Scientist: The target is the lasso peptide biosynthesis B2 protein from Phenylobacterium sp.: MTDSVILRADVHGVCIGDDLVVLDVAADRYLCWPGAPSLSLALSPDRRRIIAGDRGLIEALRGAGLTSPQDVLPSRGRAEPLPPARDLMDADDGDLKLGRSGFLRASLDAMFVYPRLGFAELVRLGRAHTSGADPDATPSREMVALVAAFHRWACWTPAPAKCLIRSFMLLRLLRRHGFDARWVFAVRTWPFEAHCWLQAGPVVLDDAVERLTAYHPILAV

Our starting design is an 89-residue minibinder: DELSDRIYELLLELVDIADEFLERADDDDDNSERLAEKADYYLDEAMRILAKVEQAMKEPDPDEPFREIIAELERVIAAAREALDEADQ

The two are predicted to dock like this:
Amino acid sequence: MTDSVILRADVHGVCIGDDLVVLDVAADRYLCWPGAPSLSLALSPDRRRIIAGDRGLIEALRGAGLTSPQDVLPSRGRAEPLPPARDLMDADDGDLKLGRSGFLRASLDAMFVYPRLGFAELVRLGRAHTSGADPDATPSREMVALVAAFHRWACWTPAPAKCLIRSFMLLRLLRRHGFDARWVFAVRTWPFEAHCWLQAGPVVLDDAVERLTAYHPILAV
Amino acid sequence: DELSDRIYELLLELVDIADEFLERADDDDDNSERLAEKADYYLDEAMRILAKVEQAMKEPDPDEPFREIIAELERVIAAAREALDEADQ
């Protein structure tokens, strides 16, 4: 008899081979069960239910506070992003001078706003999509030019070292210009690393697609 | 913390004024280049002052540098608003 648990709404999971990785958004915490002894470990198609034959894993998930006692029906989620196929790291901005004031506002947000936001607030920001823009659409020519301009501009300033603040800055810039994108949070194992990027359709905006092949999305907003 | 919030507000105000110059440049063919040059000037000033903020944040007690930056921002904003008022004439 297999057992199952329901993840809390702000808890997300992914199976990578035999490894289970769980993200607790509210706690800003990743947990990993490498080589879980229950090889019958599976996630339901909506990734809200963990099904395992090993009661030890089930009780560990409950003990870590990662589960809900009842299946709380979530609001409809967005479809999973398309697999990354292309990126914009070498895109040409076409000599378009877009949004110097927008770049500066993004920098101000990075300096004054970002340090005060926890991970849960950043995820909520990612979910707050622009009315009239489709975050799942392939980027328009104008959007590509803006992203390319962002990359060129970032070379002249202290570029953010971490993916989180880079994606935050770019997302704020895009939304000011009436565009939008999905914010993808992903993990790898062997070794464990968490990473994130922005994506519009199959196009990665702020990282090289070759770098991402080892990462498995755990949350996309 | 109050000083940091004040700096953020003033820098946003300066960027807003630069955006106003750009909006007027789009609306006034005869003065478009001059108005765009004003916008560029004040965006450059905002970038220069932001760099000062970044350096001040590295100090163990940034309060005095922050007060100096606030005073400078207030002077630059006053000049920018005067220039914007002259553009209305």

How does it sit?

Colleague: Two binder helices lie against a helical stretch of the target. Residues I number above 89 are the target's; the rest are the binder's. Y8, L11, L12 and V15 on the first helix, and L43, M47, L50, V53 and M57 on the second, cover the hydrophobic L104, L108, M111 and F112. Around them, D5 pairs with R116, D16 and D19 with R105, and D40 and D44 with R100. All structures and binding changes here are computed predictions, not measurements.

Scientist: Does L12->Y tend to improve or spoil binding?

Colleague: Neither, in the prediction. The tyrosine keeps leucine's contact with L108, reaches R105 and hydrogen-bonds to R176, but L11 loses F112.

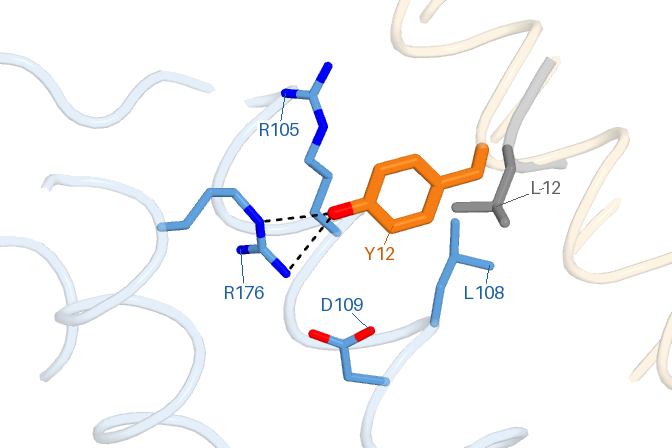
L12->Y near R105, L108, D109 and R176, with the old side chain gray, the new one orange and target residues blue. In every panel, a dashed line is a polar contact in that particular model; the text follows the consensus of the predictions, so the two can differ.

Scientist: What verdict would you give E54->F?

Colleague: Neutral; predicted binding is flat. The ring rests against M111 as the glutamate did, finding no new partner.

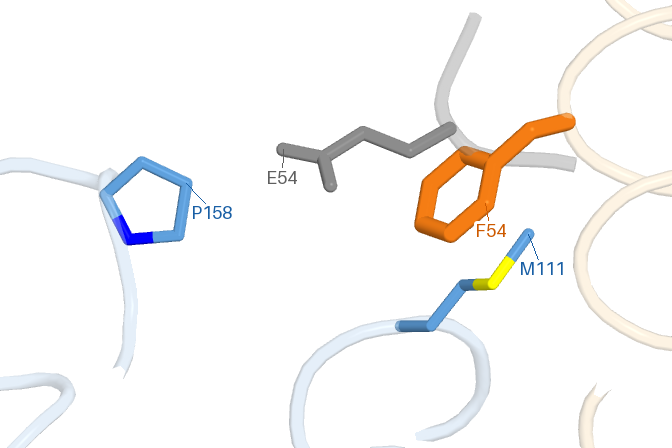
E54->F with M111 and P158.

Scientist: How does L12->T rank against the running best?

Colleague: Level, as modelled. The shorter threonine only grazes L108 and R105, which suggests leucine's packing here is dispensable.

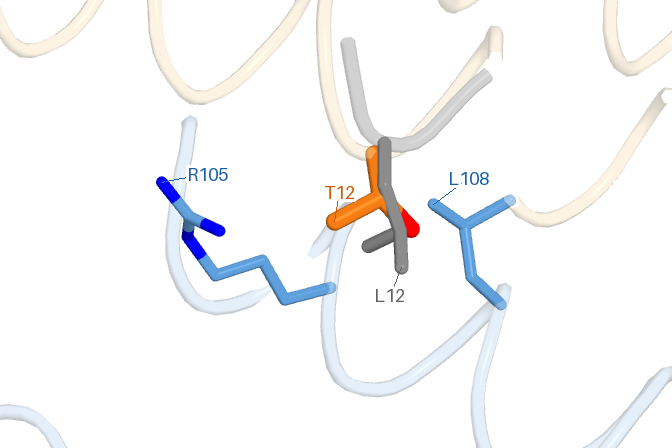
L12->T with R105 and L108.

Scientist: How does binding shift, if at all, with L50->V?

Colleague: No real shift is predicted. On the second helix, valine keeps M111 but falls short of L108, while S4 gains a hydrogen bond to R116.

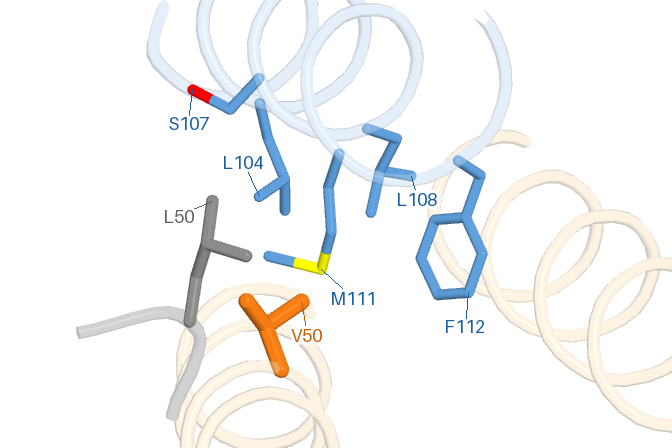
L50->V with L104, L108 and M111.

Scientist: Does A46->Y compromise binding?

Colleague: No, it is expected to match the running best. Alanine scarcely reached L104; tyrosine leans on it and hydrogen-bonds to its backbone. However, V15 loses L104, L43 loses S101 and L50 loses L108, perhaps cancelling the gain.

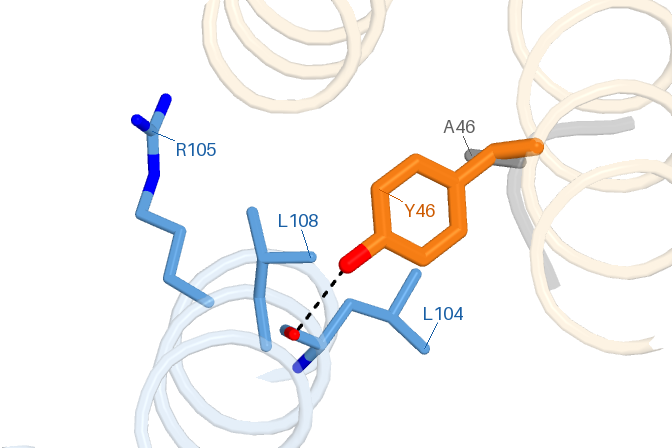
A46->Y with L104, R105 and L108.

Scientist: Would E54->I help or hurt?

Colleague: It seems to do neither in the model. Isoleucine also meets M111, so extra hydrophobicity here apparently buys little.

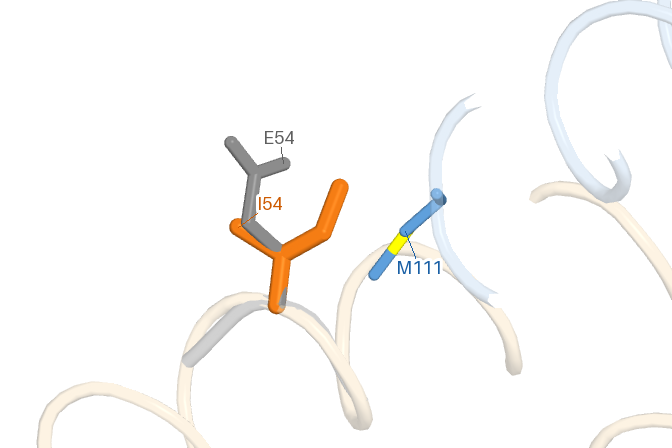
E54->I beside M111, with the old binder laid onto the new pose.

Scientist: Your verdict on D16->I/L43->M?

Colleague: Neutral for predicted binding. Isoleucine gives up the salt bridge to R105, while flexible methionine keeps R100 and S101 and adds L104. Y8 loses its hydrogen bond to D109, L11 loses F112 and L50 loses L108. The replacements may offset each other, or both matter little.

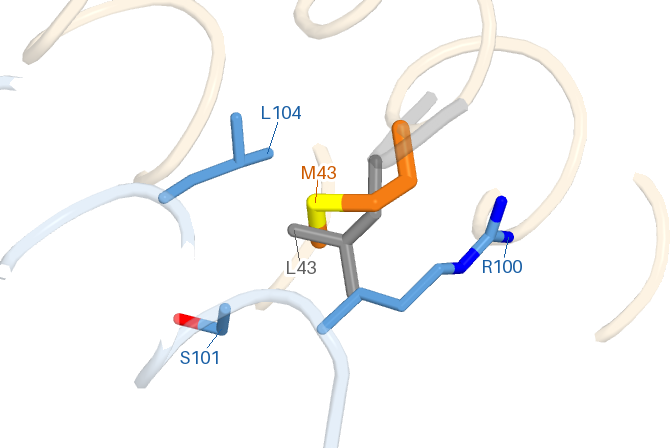
L43->M with R100, S101 and L104.

Scientist: Where does Y8->F/D19->L rank?

Colleague: Far below the running best, with no reliable placement predicted for the binder. Y8 lay against L108, F112 and V113 and bonded to D109; D19 held S101 and R105 through a hydrogen bond and a salt bridge. Neither new side chain can make those polar links. The previous design tolerated losing the D109 bond, so I suspect D19 more, but this pair cannot settle it.

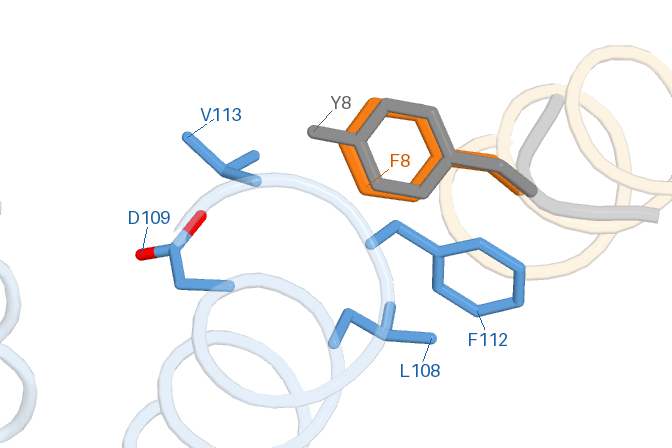
Y8->F with L108, D109, F112 and V113.

Scientist: Does binding move with L12->I?

Colleague: Not appreciably, by prediction. Isoleucine offers L108 a similar hydrophobic surface and keeps that contact.

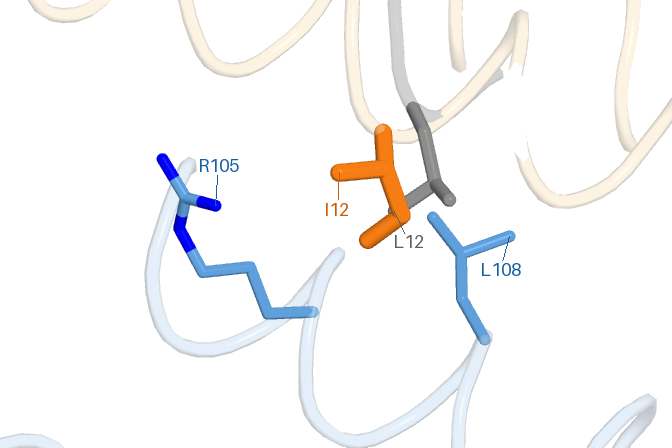
L12->I with R105 and L108.

Scientist: Does L12->E/V53->L compromise binding?

Colleague: No, modelled binding holds steady. Glutamate retains L108 and adds a salt bridge to R105, and the longer leucine reaches M111 as well as F112. Against that, I7 and L11 lose F112, and Y8 loses its D109 bond.

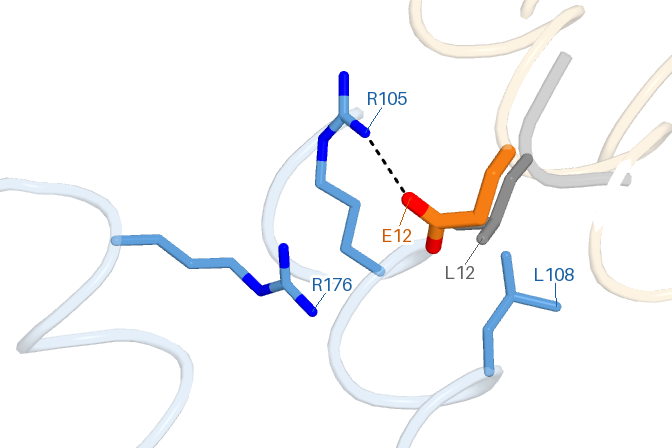
L12->E with R105, L108 and R176.

Scientist: Is D16->Q/L43->Q likely to improve or spoil things?

Colleague: Neither is predicted. Q16 swaps the R105 salt bridge for a hydrogen bond. Q43 keeps R100, hydrogen-bonds to S101 and reaches L104, as A46 now does, while Y8's D109 bond goes. The charge at 16 again looks optional.

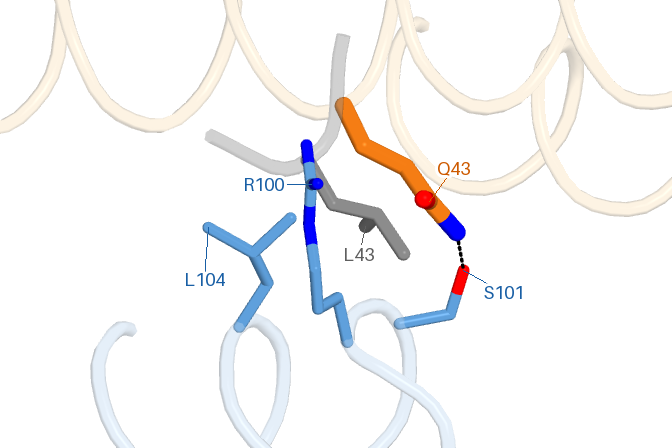
L43->Q with R100, S101 and L104.

Scientist: What is the verdict on D19->Y/M57->Y?

Colleague: Unfavourable; predicted binding goes down. Y19 touches L98 but abandons S101 and R105. Y57 only brushes F112, where methionine nestled against both M111 and F112. Either loss could be responsible, though this is another decline with D19 replaced.

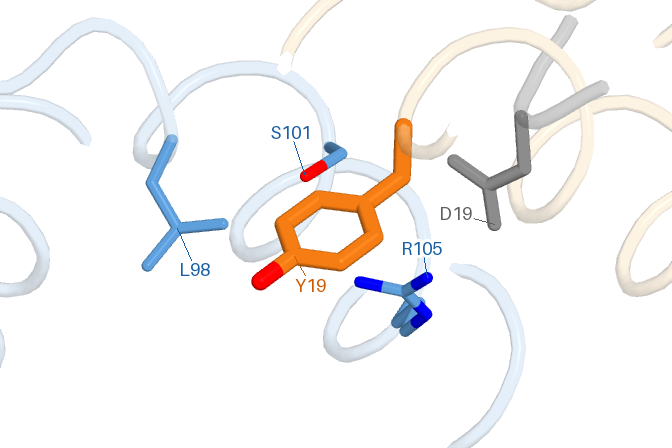
D19->Y with L98, S101 and R105.

Scientist: How should L11->K/E54->A be ranked?

Colleague: Far below the running best in the model. Lysine keeps L108 but loses F112, as does M57, and alanine merely skims M111 and P158. Position 54 has been tolerant, so I suspect the cost of putting a charge against the hydrophobic patch, though the lysine is not isolated here.

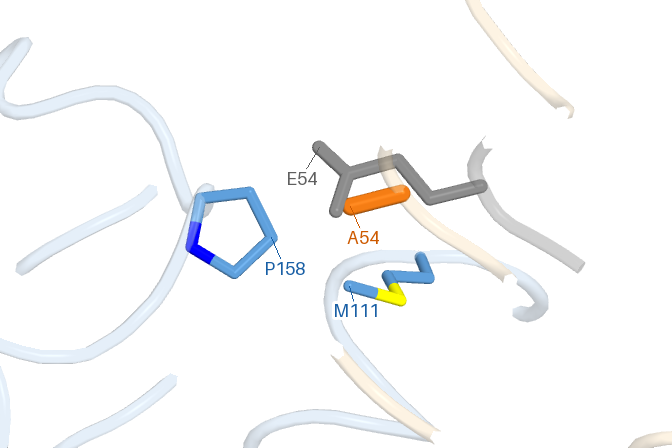
E54->A with M111 and P158.

Scientist: Is there any shift with L11->I?

Colleague: Essentially none is computed. Isoleucine also keeps L108 and loses F112, and E54 leaves M111. Those losses are tolerable, then, which points toward charge as lysine's problem.

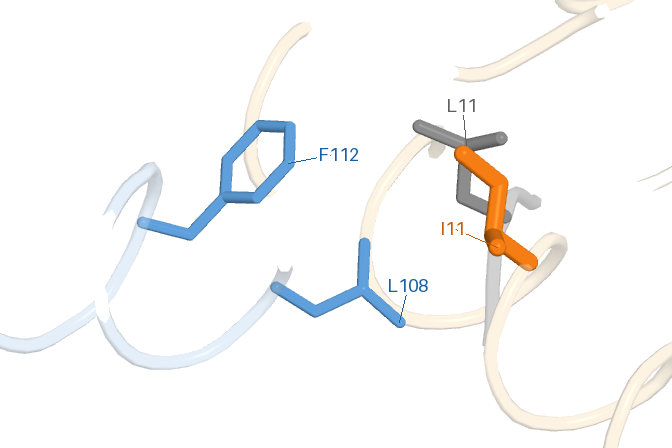
L11->I with L108 and F112.

Scientist: Does D1->E/L12->I compromise binding?

Colleague: No, the prediction is level. Either acid at the binder's terminus hardly reaches R116, and isoleucine again preserves the L108 contact. The running best is still the starting design.

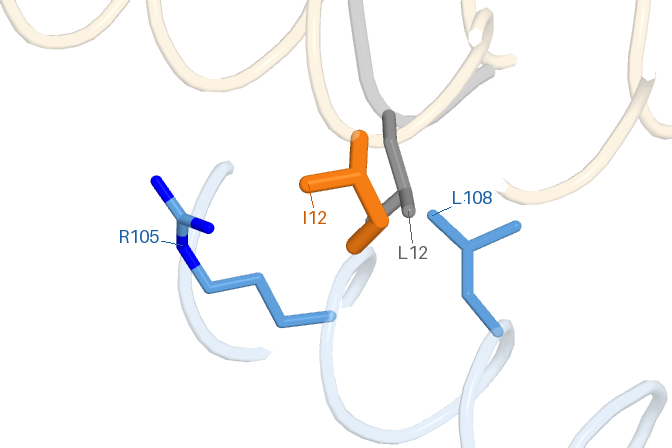
L12->I with R105 and L108.

Scientist: Does L43->Y tend to improve or spoil binding?

Colleague: It is predicted to improve it, and becomes the running best. Tyrosine keeps R100 and S101 and extends to L104. D40 gains a salt bridge to K97 and A46 meets L104, although L11 loses F112 and L50 loses L108. Methionine and glutamine also reached L104, in paired designs that stayed level, so the broad, rigid ring may be what suits this spot.

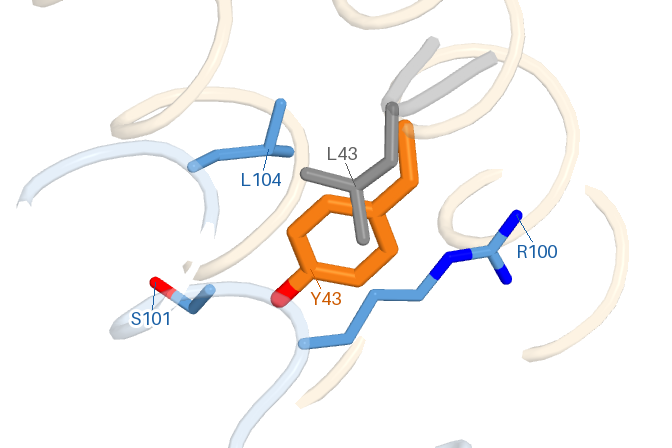
L43->Y with R100, S101 and L104.

Scientist: With Y43 retained, what verdict would you give V53->T/E54->A?

Colleague: Favourable; predicted binding goes up, and both replacements are kept. Threonine touches M111 as valine does in the Y43 design, while alanine largely withdraws from it. M47 gains F103 and L50 regains L108, but Y8 loses V113. The helix may settle differently, though the contacts don't show which replacement helps. A54's presence here further implicates K11 in the earlier large drop.

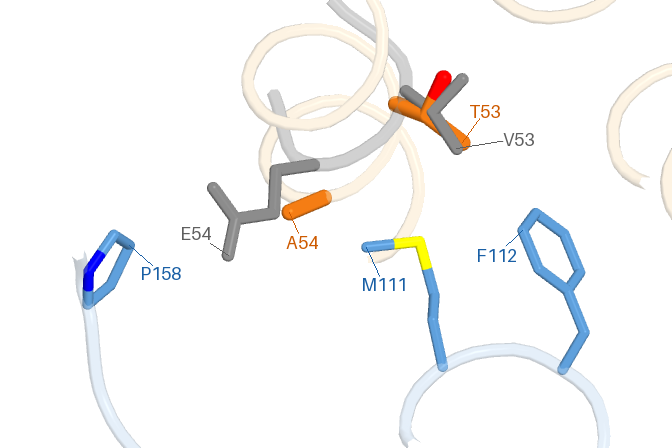
V53->T/E54->A with M111, F112 and P158.

Scientist: Which design is best overall?

Colleague: L43->Y/V53->T/E54->A, which has a confidently modelled interface and is predicted to bind better than the start: DELSDRIYELLLELVDIADEFLERADDDDDNSERLAEKADYYYDEAMRILAKTAQAMKEPDPDEPFREIIAELERVIAAAREALDEADQ

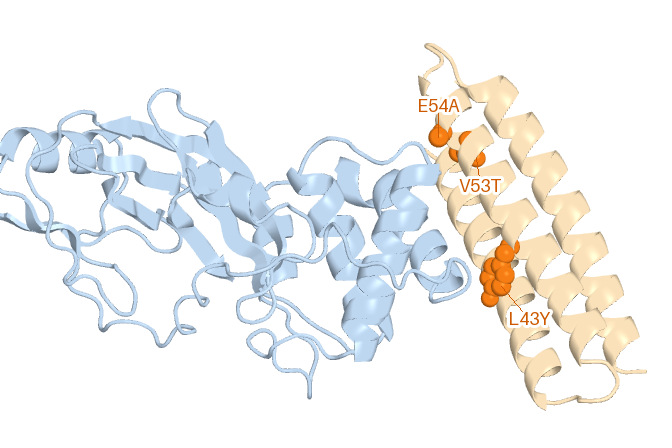
The final complex, with the target pale blue, the binder pale orange and side chains that differ from the start as orange spheres.

Scientist: So what does this target want from a binder?

Colleague: The predictions favour hydrophobic cover for L104, L108, M111 and F112, supplied by I7, Y8, L11, V15, M47, L50 and M57, with acids at 5, 19 and 40 facing the surrounding arginines and lysine. Tyrosine at 43, spanning R100, S101 and L104, is the one gain traceable to a single replacement; T53 and A54 are favoured as a pair. Position 12 accepts varied chemistry, 16 seems not to need its charge, and hydrophobic bulk at 54 adds nothing evident. Avoid a charge at 11, and be wary of replacing D19, Y8 or M57, remembering that all these warnings come from paired replacements.